Designing a minibinder against a post-transcriptional regulator from Bacillales

Target, a post-transcriptional regulator from Bacillales: MVTPEEQLEHYIISSKELLTIEDIKELEHFFNHREYEMAFEGLIIELTNIDKYPNNFSFSHWKSLGKHFKLDKETVFDEYIWEKFMKWGKSYL

Starting binder: NIEELKKKLKELLEELIELYKELVELAKENPSLKKHEDFIVYAGIEIEEVSELLKSEGVSEEELKFYISYLKKYIIKAKKIIDKAKKAQQ

The predicted pose of the binder on its target:
């Protein structure tokens, strides 16, 4: 069974070819310190900024994970990130 | 330059230490902070790591820039937790 934390780890890994080494290092640092919500929010901020999608991107699965980590309710960095995420994800395909 | 980055990181470290002390005290009085206990523990660890980094002889510019960015984000979350906890005490 894949946990939400394992899902997040996979999503960070799948984004390594799109994001800078510095961005990935920071996301991994949050993840390794159990700051999963900050890691996912940071991941979504960077991906929406570059307007690109990881390989095998699934909006429904990413949306479900985002709700699990409360990206639609309690954010740290960008109070509008859920709206940005929804617009970015709906534009896929 | 290294010296400017060390000065900036030290300023951020001192700010995080102050917030950390406040978090620890609030956590003694406020059960709602139980859900933030991992953050508080890791904030303490980051304080120790950065303190040792600033004492080290061979710290790189890239390493200093990483921790400057990282501490800024920890400070943002710490402030949000403290603000929410203080409002709940009203």
């Amino acid at each position: 069974m894949v946990t939400p934390e394992e899902q997040l780890e996979h999503y960070i890994i799948s984004s390594k070819e799109l994001l800078t080494i510095e961005d990935i290092k920071e996301l991994e640092h949050f993840f390794n310190h159990r700051e999963y919500e900050m890691a996912f929010e940071g991941l979504i901020i960077e991906l929406t900024n570059i307007d690109k999608y990881p390989n095998n991107f699934s909006f429904s699965h990413w949306k479900s994970l985002g709700k699990h980590f409360k990206l639609d309710k309690e954010t740290v960095f960008d109070e509008y990130i859920w709206e940005k995420f929804m617009k970015w994800g709906k534009s896929y395909l | 330059n290294i010296e400017e980055l060390k000065k900036k990181l030290k300023e951020l470290l001192e700010e995080l230490i102050e917030l950390y002390k406040e978090l620890v005290e609030l956590a003694k009085e406020n059960p709602s902070l139980k859900k933030h206990e991992d953050f508080i523990v890791y904030a303490g660890i980051e304080i120790e790591e950065v303190s040792e980094l600033l004492k080290s002889e061979g710290v790189s510019e890239e390493e200093l820039k990483f921790y400057i960015s990282y501490l800024k984000k920890y400070i943002i979350k710490a402030k949000k937790i403290i603000d929410k906890a203080k409002k709940a005490q009203q």

All structures and binding changes described here are computed predictions, not laboratory observations.

The starting binder is our first baseline, and the first design edits its second helix with Tyr42Leu and Glu46Gln. Tyr42 rests against target His33 and Arg34, while Glu46 hydrogen bonds to target His29 and His33. Predicted binding by this variant trails the baseline by a wide margin. No reliable bound structure emerges. Losing the aromatic ring or the negative charge beside the histidines could be responsible, but the paired edits cannot be separated.

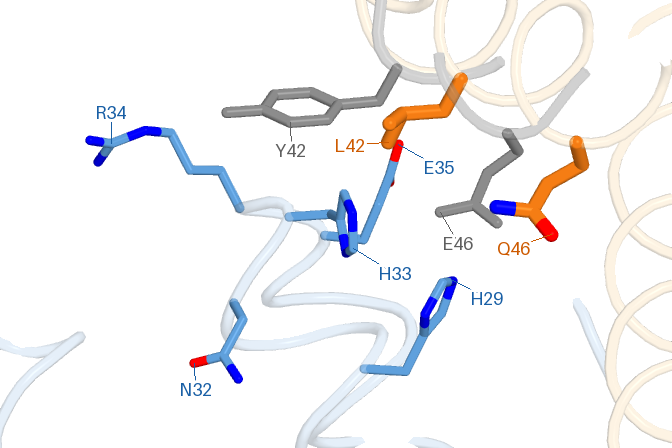
Tyr42Leu and Glu46Gln near target His29, His33 and Arg34, with old side chains in gray, new ones in orange and target residues in blue. Throughout, dashed lines are the polar contacts of just the one model drawn; a bond that most other predictions lack is treated as absent in the text.

Tyr70Leu changes a third-helix residue that lies against target His29 and Phe30. With this edit, the binder likely ranks far above the baseline, and it becomes the new baseline. Leucine keeps both contacts. Binder Tyr74 gains a hydrogen bond to target His29 and binder Ile76 reaches target Phe77, although Glu46 and Lys80 of the binder lose hydrogen bonds. A smaller hydrophobic side chain may let the helix settle better against the target.

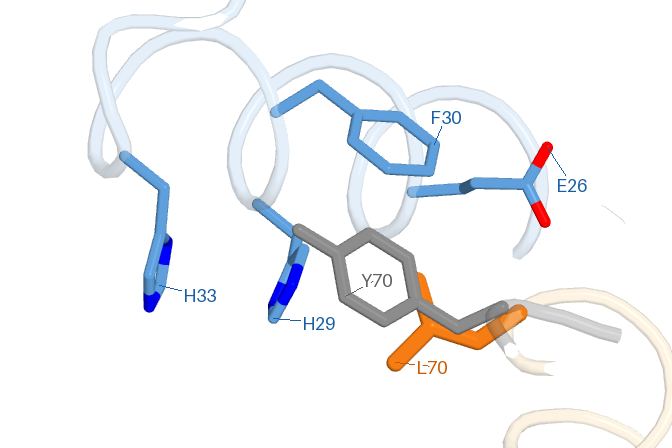
Tyr70Leu beside target Glu26, His29 and Phe30.

Next come Leu70Tyr and Tyr74Lys. Leu70 contacts target His29 and Phe30, and Tyr74 hydrogen bonds to the former and leans on the latter. Per the model, the pair probably lowers affinity sharply. Lys74 forms a salt bridge with target Glu35, but binder Ile76 loses target Phe77. Restoring tyrosine at 70 undoes the previous gain and may explain much of the drop, so the lysine's own effect is unclear.

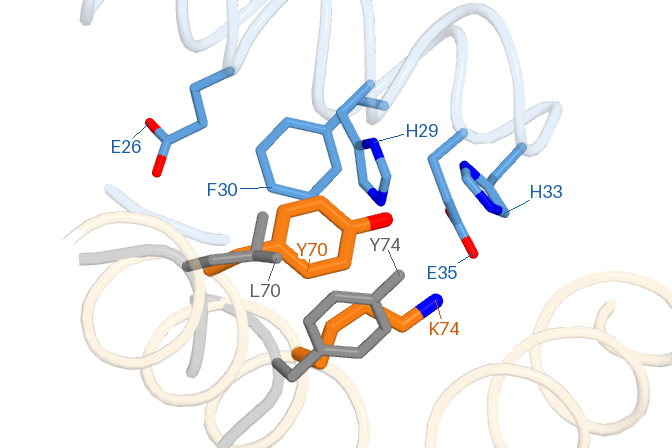
Leu70Tyr and Tyr74Lys near target His29, Phe30 and Glu35.

Another design combines Glu46Ile and Glu62Arg. In the baseline, Glu46 only grazes target His29 and His33, and Glu62 sits near the like charge of target Glu22. The binder bearing both edits is predicted to underperform the baseline badly. The model cannot place it with any certainty. Isoleucine may be a poor neighbor for the polar histidines, though the arginine could also contribute.

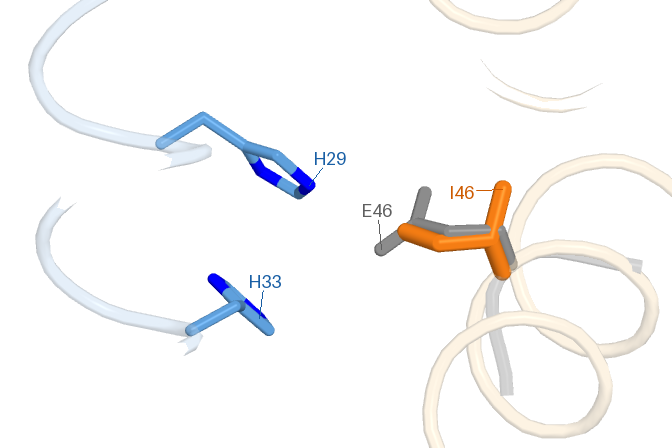
Glu46Ile near target His29 and His33, with the variant laid onto the earlier design's pose.

Leu70Ser and Lys80Trp alter two sites on the third helix, where Leu70 meets target His29 and Phe30 and Lys80 lies on target Val76. Relative to the baseline, they make a much poorer predicted binder. Ser70 hardly reaches the target. Trp80 contacts target Glu74 and Val76, while binder Ile76 loses its contact with that valine. Serine is plausibly too small and polar to cover Phe30, and the bulky tryptophan may add to the trouble.

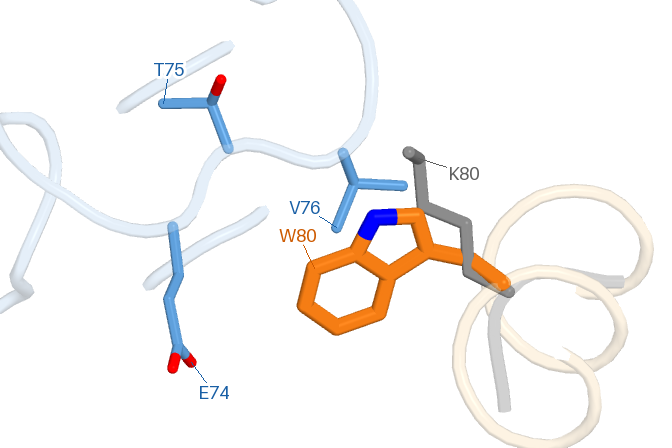
Lys80Trp beside target Glu74, Thr75 and Val76.

Lys73Trp replaces a lysine that runs along target Glu26, Phe30 and Phe77 and forms a salt bridge with the glutamate. Computed binding by this variant falls far short of the baseline, and its bound position is uncertain. Lysine seems suited to two jobs here: its carbon chain covers aromatic rings while its charged tip pairs with an acid. Tryptophan is bulkier and has no charge to offer.

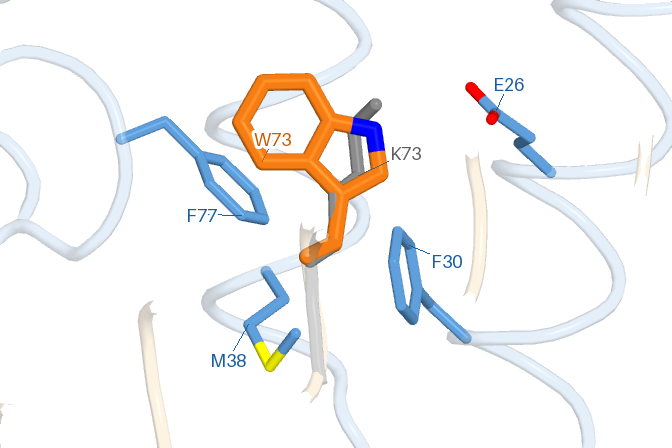
Lys73Trp among target Glu26, Phe30, Met38 and Phe77.

Asp38Leu and Glu46Lys both change acids on the second helix. Asp38 brushes target Arg34, and Glu46 brushes target His29 and His33. With these edits, the binder likely ranks far below the baseline. There is no dependable complex to inspect. Even lightly touching acids may complement this patch of arginine and histidines, although we cannot tell which edit costs more.

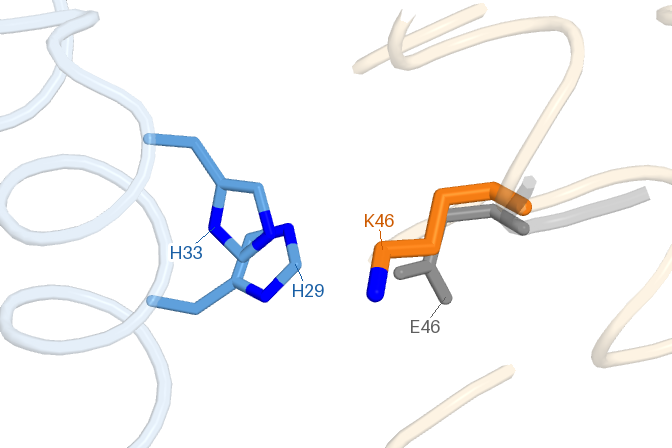
Glu46Lys near target His29 and His33.

Phe39Met changes a second-helix residue that rests on target Glu35. Per the model, it probably weakens binding greatly, and no convincing docked arrangement is found. Both side chains are hydrophobic, so that property alone is not enough. The flat, rigid ring may supply a shape that flexible methionine cannot.

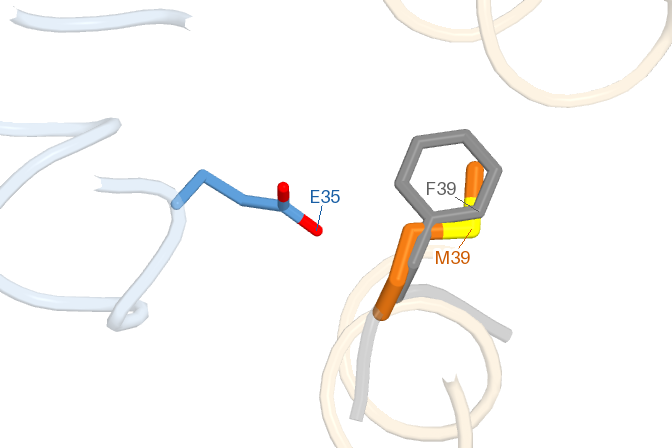
Phe39Met beside target Glu35.

Glu62Lys reverses the binder charge that lies close to target Glu22. The binder bearing it is predicted to perform like the baseline, which stays in place. Lys62 does form a salt bridge with Glu22. Such a pair at the edge of an interface may gain little because water already screens both charges.

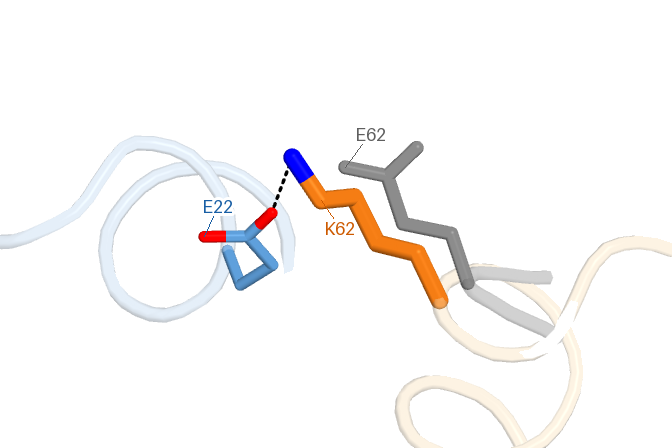
Glu62Lys beside target Glu22.

Ile76Phe and Lys80Pro sit a turn apart on the third helix. Ile76 contacts target Val76 and Phe77, and Lys80 contacts the same valine. Relative to the baseline, the pair makes a far weaker binder in the prediction, with no trustworthy bound structure. Proline lacks the backbone hydrogen that a helix needs, and phenylalanine may crowd the target loop. Either could account for the loss.

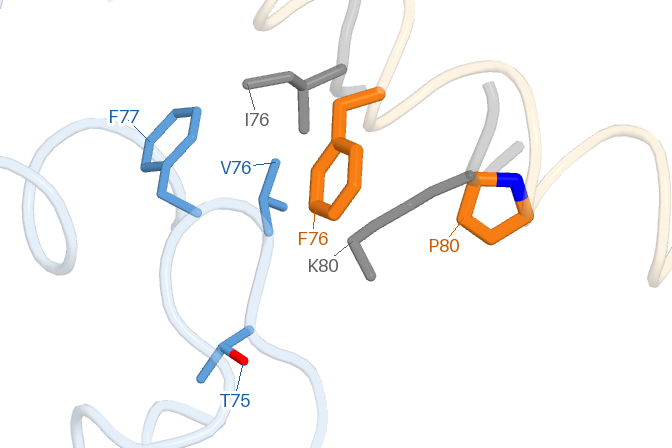
Ile76Phe and Lys80Pro near target Thr75, Val76 and Phe77.

The next design carries Tyr20His and Tyr74Ala. Tyr20, on the first helix, has no consistent target contact, whereas Tyr74 hydrogen bonds to target His29 and touches target Phe30. Predicted binding by this variant surpasses the baseline, so both edits are carried forward. Neither new residue holds a contact. Instead, binder Tyr42 now hydrogen bonds to target His29, and binder Phe39 gains a backbone hydrogen bond to target Glu35 and a contact with target Met38. Removing the ring at 74 may make room for the second helix, but His20 could also play a part.

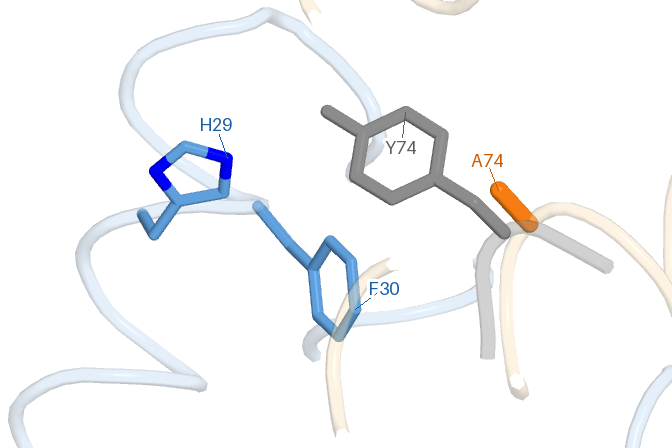
Tyr74Ala near target His29 and Phe30.

Ile17Lys and Glu62Lys change residues that make no lasting contact with the target in this new baseline. With both, the binder likely ranks alongside the baseline, and neither is kept. Lys17 remains out of contact, and Lys62 only skims target Glu22. Again, the charge at 62 appears to matter little.

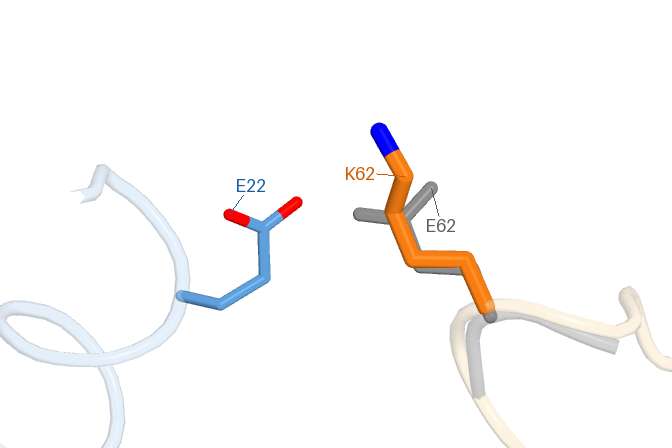
Glu62Lys near target Glu22.

Phe66Gln replaces a third-helix ring that spreads across target Lys25, Glu26 and His29. Per the model, it probably lowers affinity. Gln66 retains just a faint contact with Lys25. Although these target residues are polar, their carbon chains and the histidine ring offer a surface that a broad aromatic side chain seems to cover better.

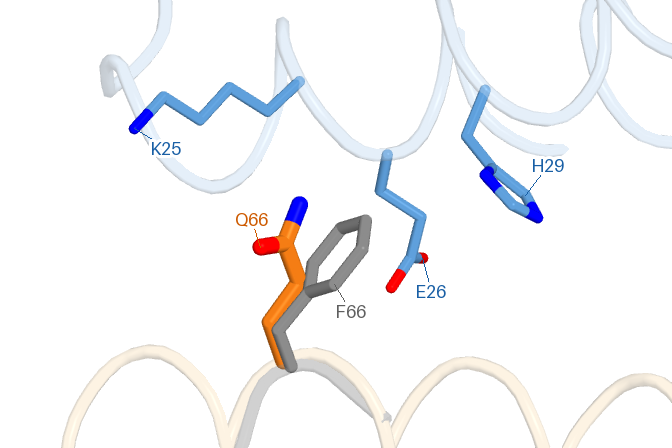
Phe66Gln beside target Lys25, Glu26 and His29.

Phe39Asn and Phe66Met remove two rings at once. Phe39 contacts target Glu35 and Met38, with a backbone hydrogen bond to the glutamate, and Phe66 covers target Lys25, Glu26 and His29. The binder bearing these edits is expected to underperform the baseline severely. Asn39 hydrogen bonds to Glu35, but Met66 has no stable contact, and binder Lys77 switches its salt bridge from target Glu35 to Glu37. The result fits the single edits at both positions, which suggest that each ring matters.

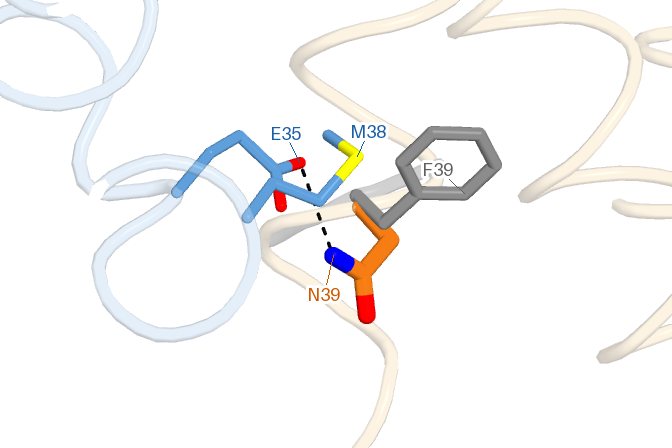
Phe39Asn near target Glu35 and Met38.

Ile76Pro changes the binder's hydrophobic contact with target Val76 and Phe77. Relative to the baseline, it makes a much poorer predicted binder, whose placement is unresolved. Proline probably both shrinks this contact and distorts the helix that carries the neighboring binder lysines.

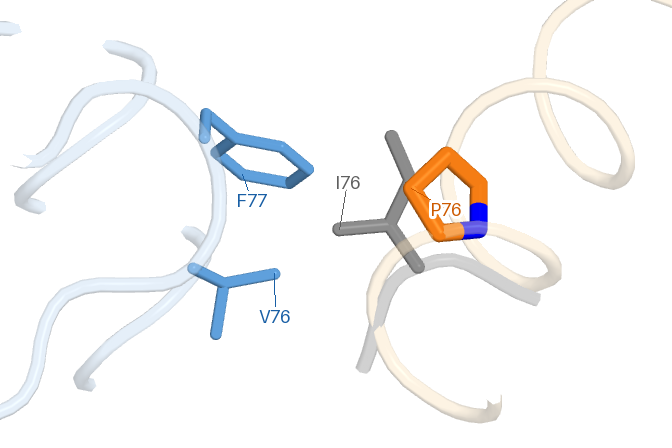
Ile76Pro beside target Val76 and Phe77.

Ala85Gln lies near the end of the third helix, where alanine has no regular contact with the target. Modelled binding by this variant resembles that of the baseline, and the edit is not retained. Glutamine makes no steady contact either and suits a helix well, which probably explains the indifference.

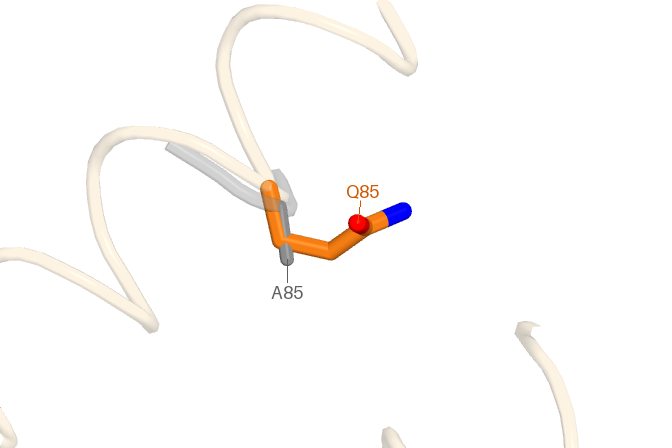
Ala85Gln, with no target residue close enough to be drawn.

Tyr42Arg and Glu46Asp return to the second helix. Both original residues hydrogen bond to target His29, and Tyr42 also lies against that histidine and target Phe30, His33 and Glu35. With these edits, the binder likely ranks far beneath the baseline. No credible complex is obtained. Arginine may fit the aromatic cluster poorly, and aspartate, while keeping the charge, may be too short to reach His29.

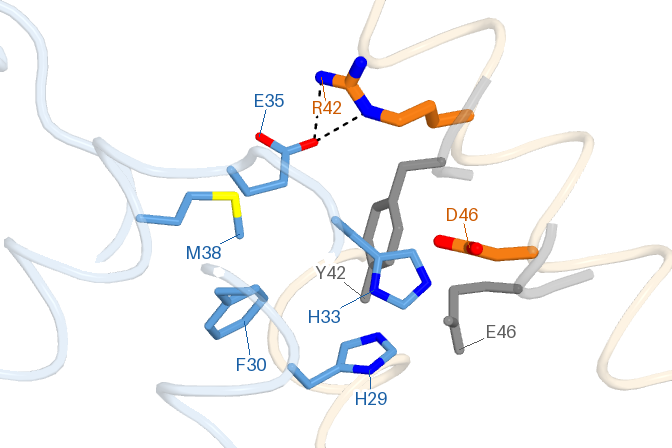
Tyr42Arg and Glu46Asp near target His29, Phe30, His33 and Glu35.

Ile45Tyr and Lys73Glu edit both contacting helices. Ile45 just grazes target His33, while Lys73 lies along target Phe30 and Phe77 and pairs with target Glu26. Per the model, the combination probably reduces affinity greatly, leaving the binding geometry uncertain. Glutamate at 73 would face a like charge in Glu26, a plausible cause, though the larger residue at 45 is not tested alone.

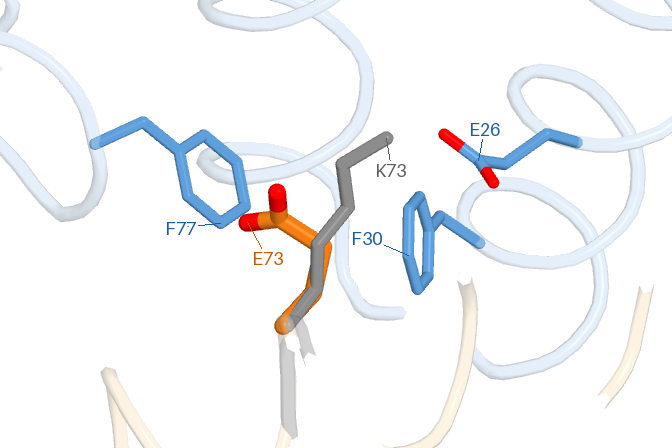
Lys73Glu near target Glu26, Phe30 and Phe77, with the variant laid onto the earlier design's pose.

The best design overall carries Tyr20His, Tyr70Leu and Tyr74Ala. It is predicted to bind far better than the starting binder, and the model is confident of its interface.

Final binder: NIEELKKKLKELLEELIELHKELVELAKENPSLKKHEDFIVYAGIEIEEVSELLKSEGVSEEELKFYISLLKKAIIKAKKIIDKAKKAQQ

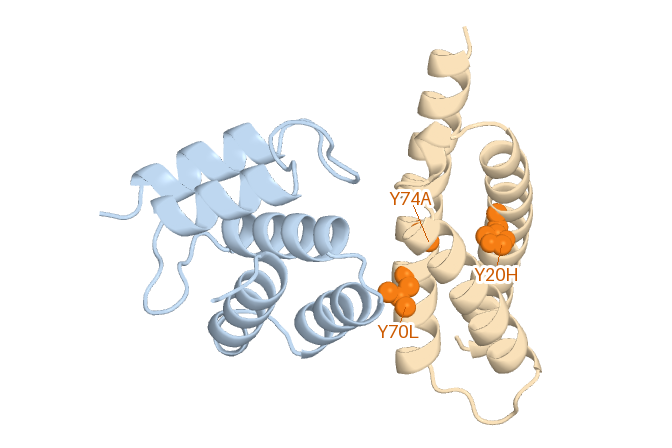
The whole final complex, with the target in pale blue, the binder in pale orange and side chains that differ from the start as orange spheres.

The predictions favor a binder that covers target His29 and Phe30 closely without crowding them. Leucine at binder position 70 does better than tyrosine, and alanine at 74 is favored, at least together with His20. Aromatic rings are preferred at binder position 39, against target Glu35 and Met38, and at 66, across target Lys25, Glu26 and His29. Position 73 appears to need lysine's long chain and positive tip for target Phe30, Phe77 and Glu26, while 76 suits a helix-compatible hydrophobic residue such as isoleucine against target Val76 and Phe77.

Binder Tyr42 and Glu46, both hydrogen bonded to target His29, are best retained, though they are only ever changed in paired edits. Polar contacts complete the modelled interface, running from binder Asp38 to target Arg34, Ser69 to Glu26, Lys77 to Glu35, Lys80 to the backbone of Thr75 and Val76, and Lys84 to Glu74. The predictions argue against proline in the contacting stretch of the third helix, flexible or polar replacements for the two phenylalanines, and bulk or negative charge at 73. They show no clear gain from a peripheral salt bridge to target Glu22.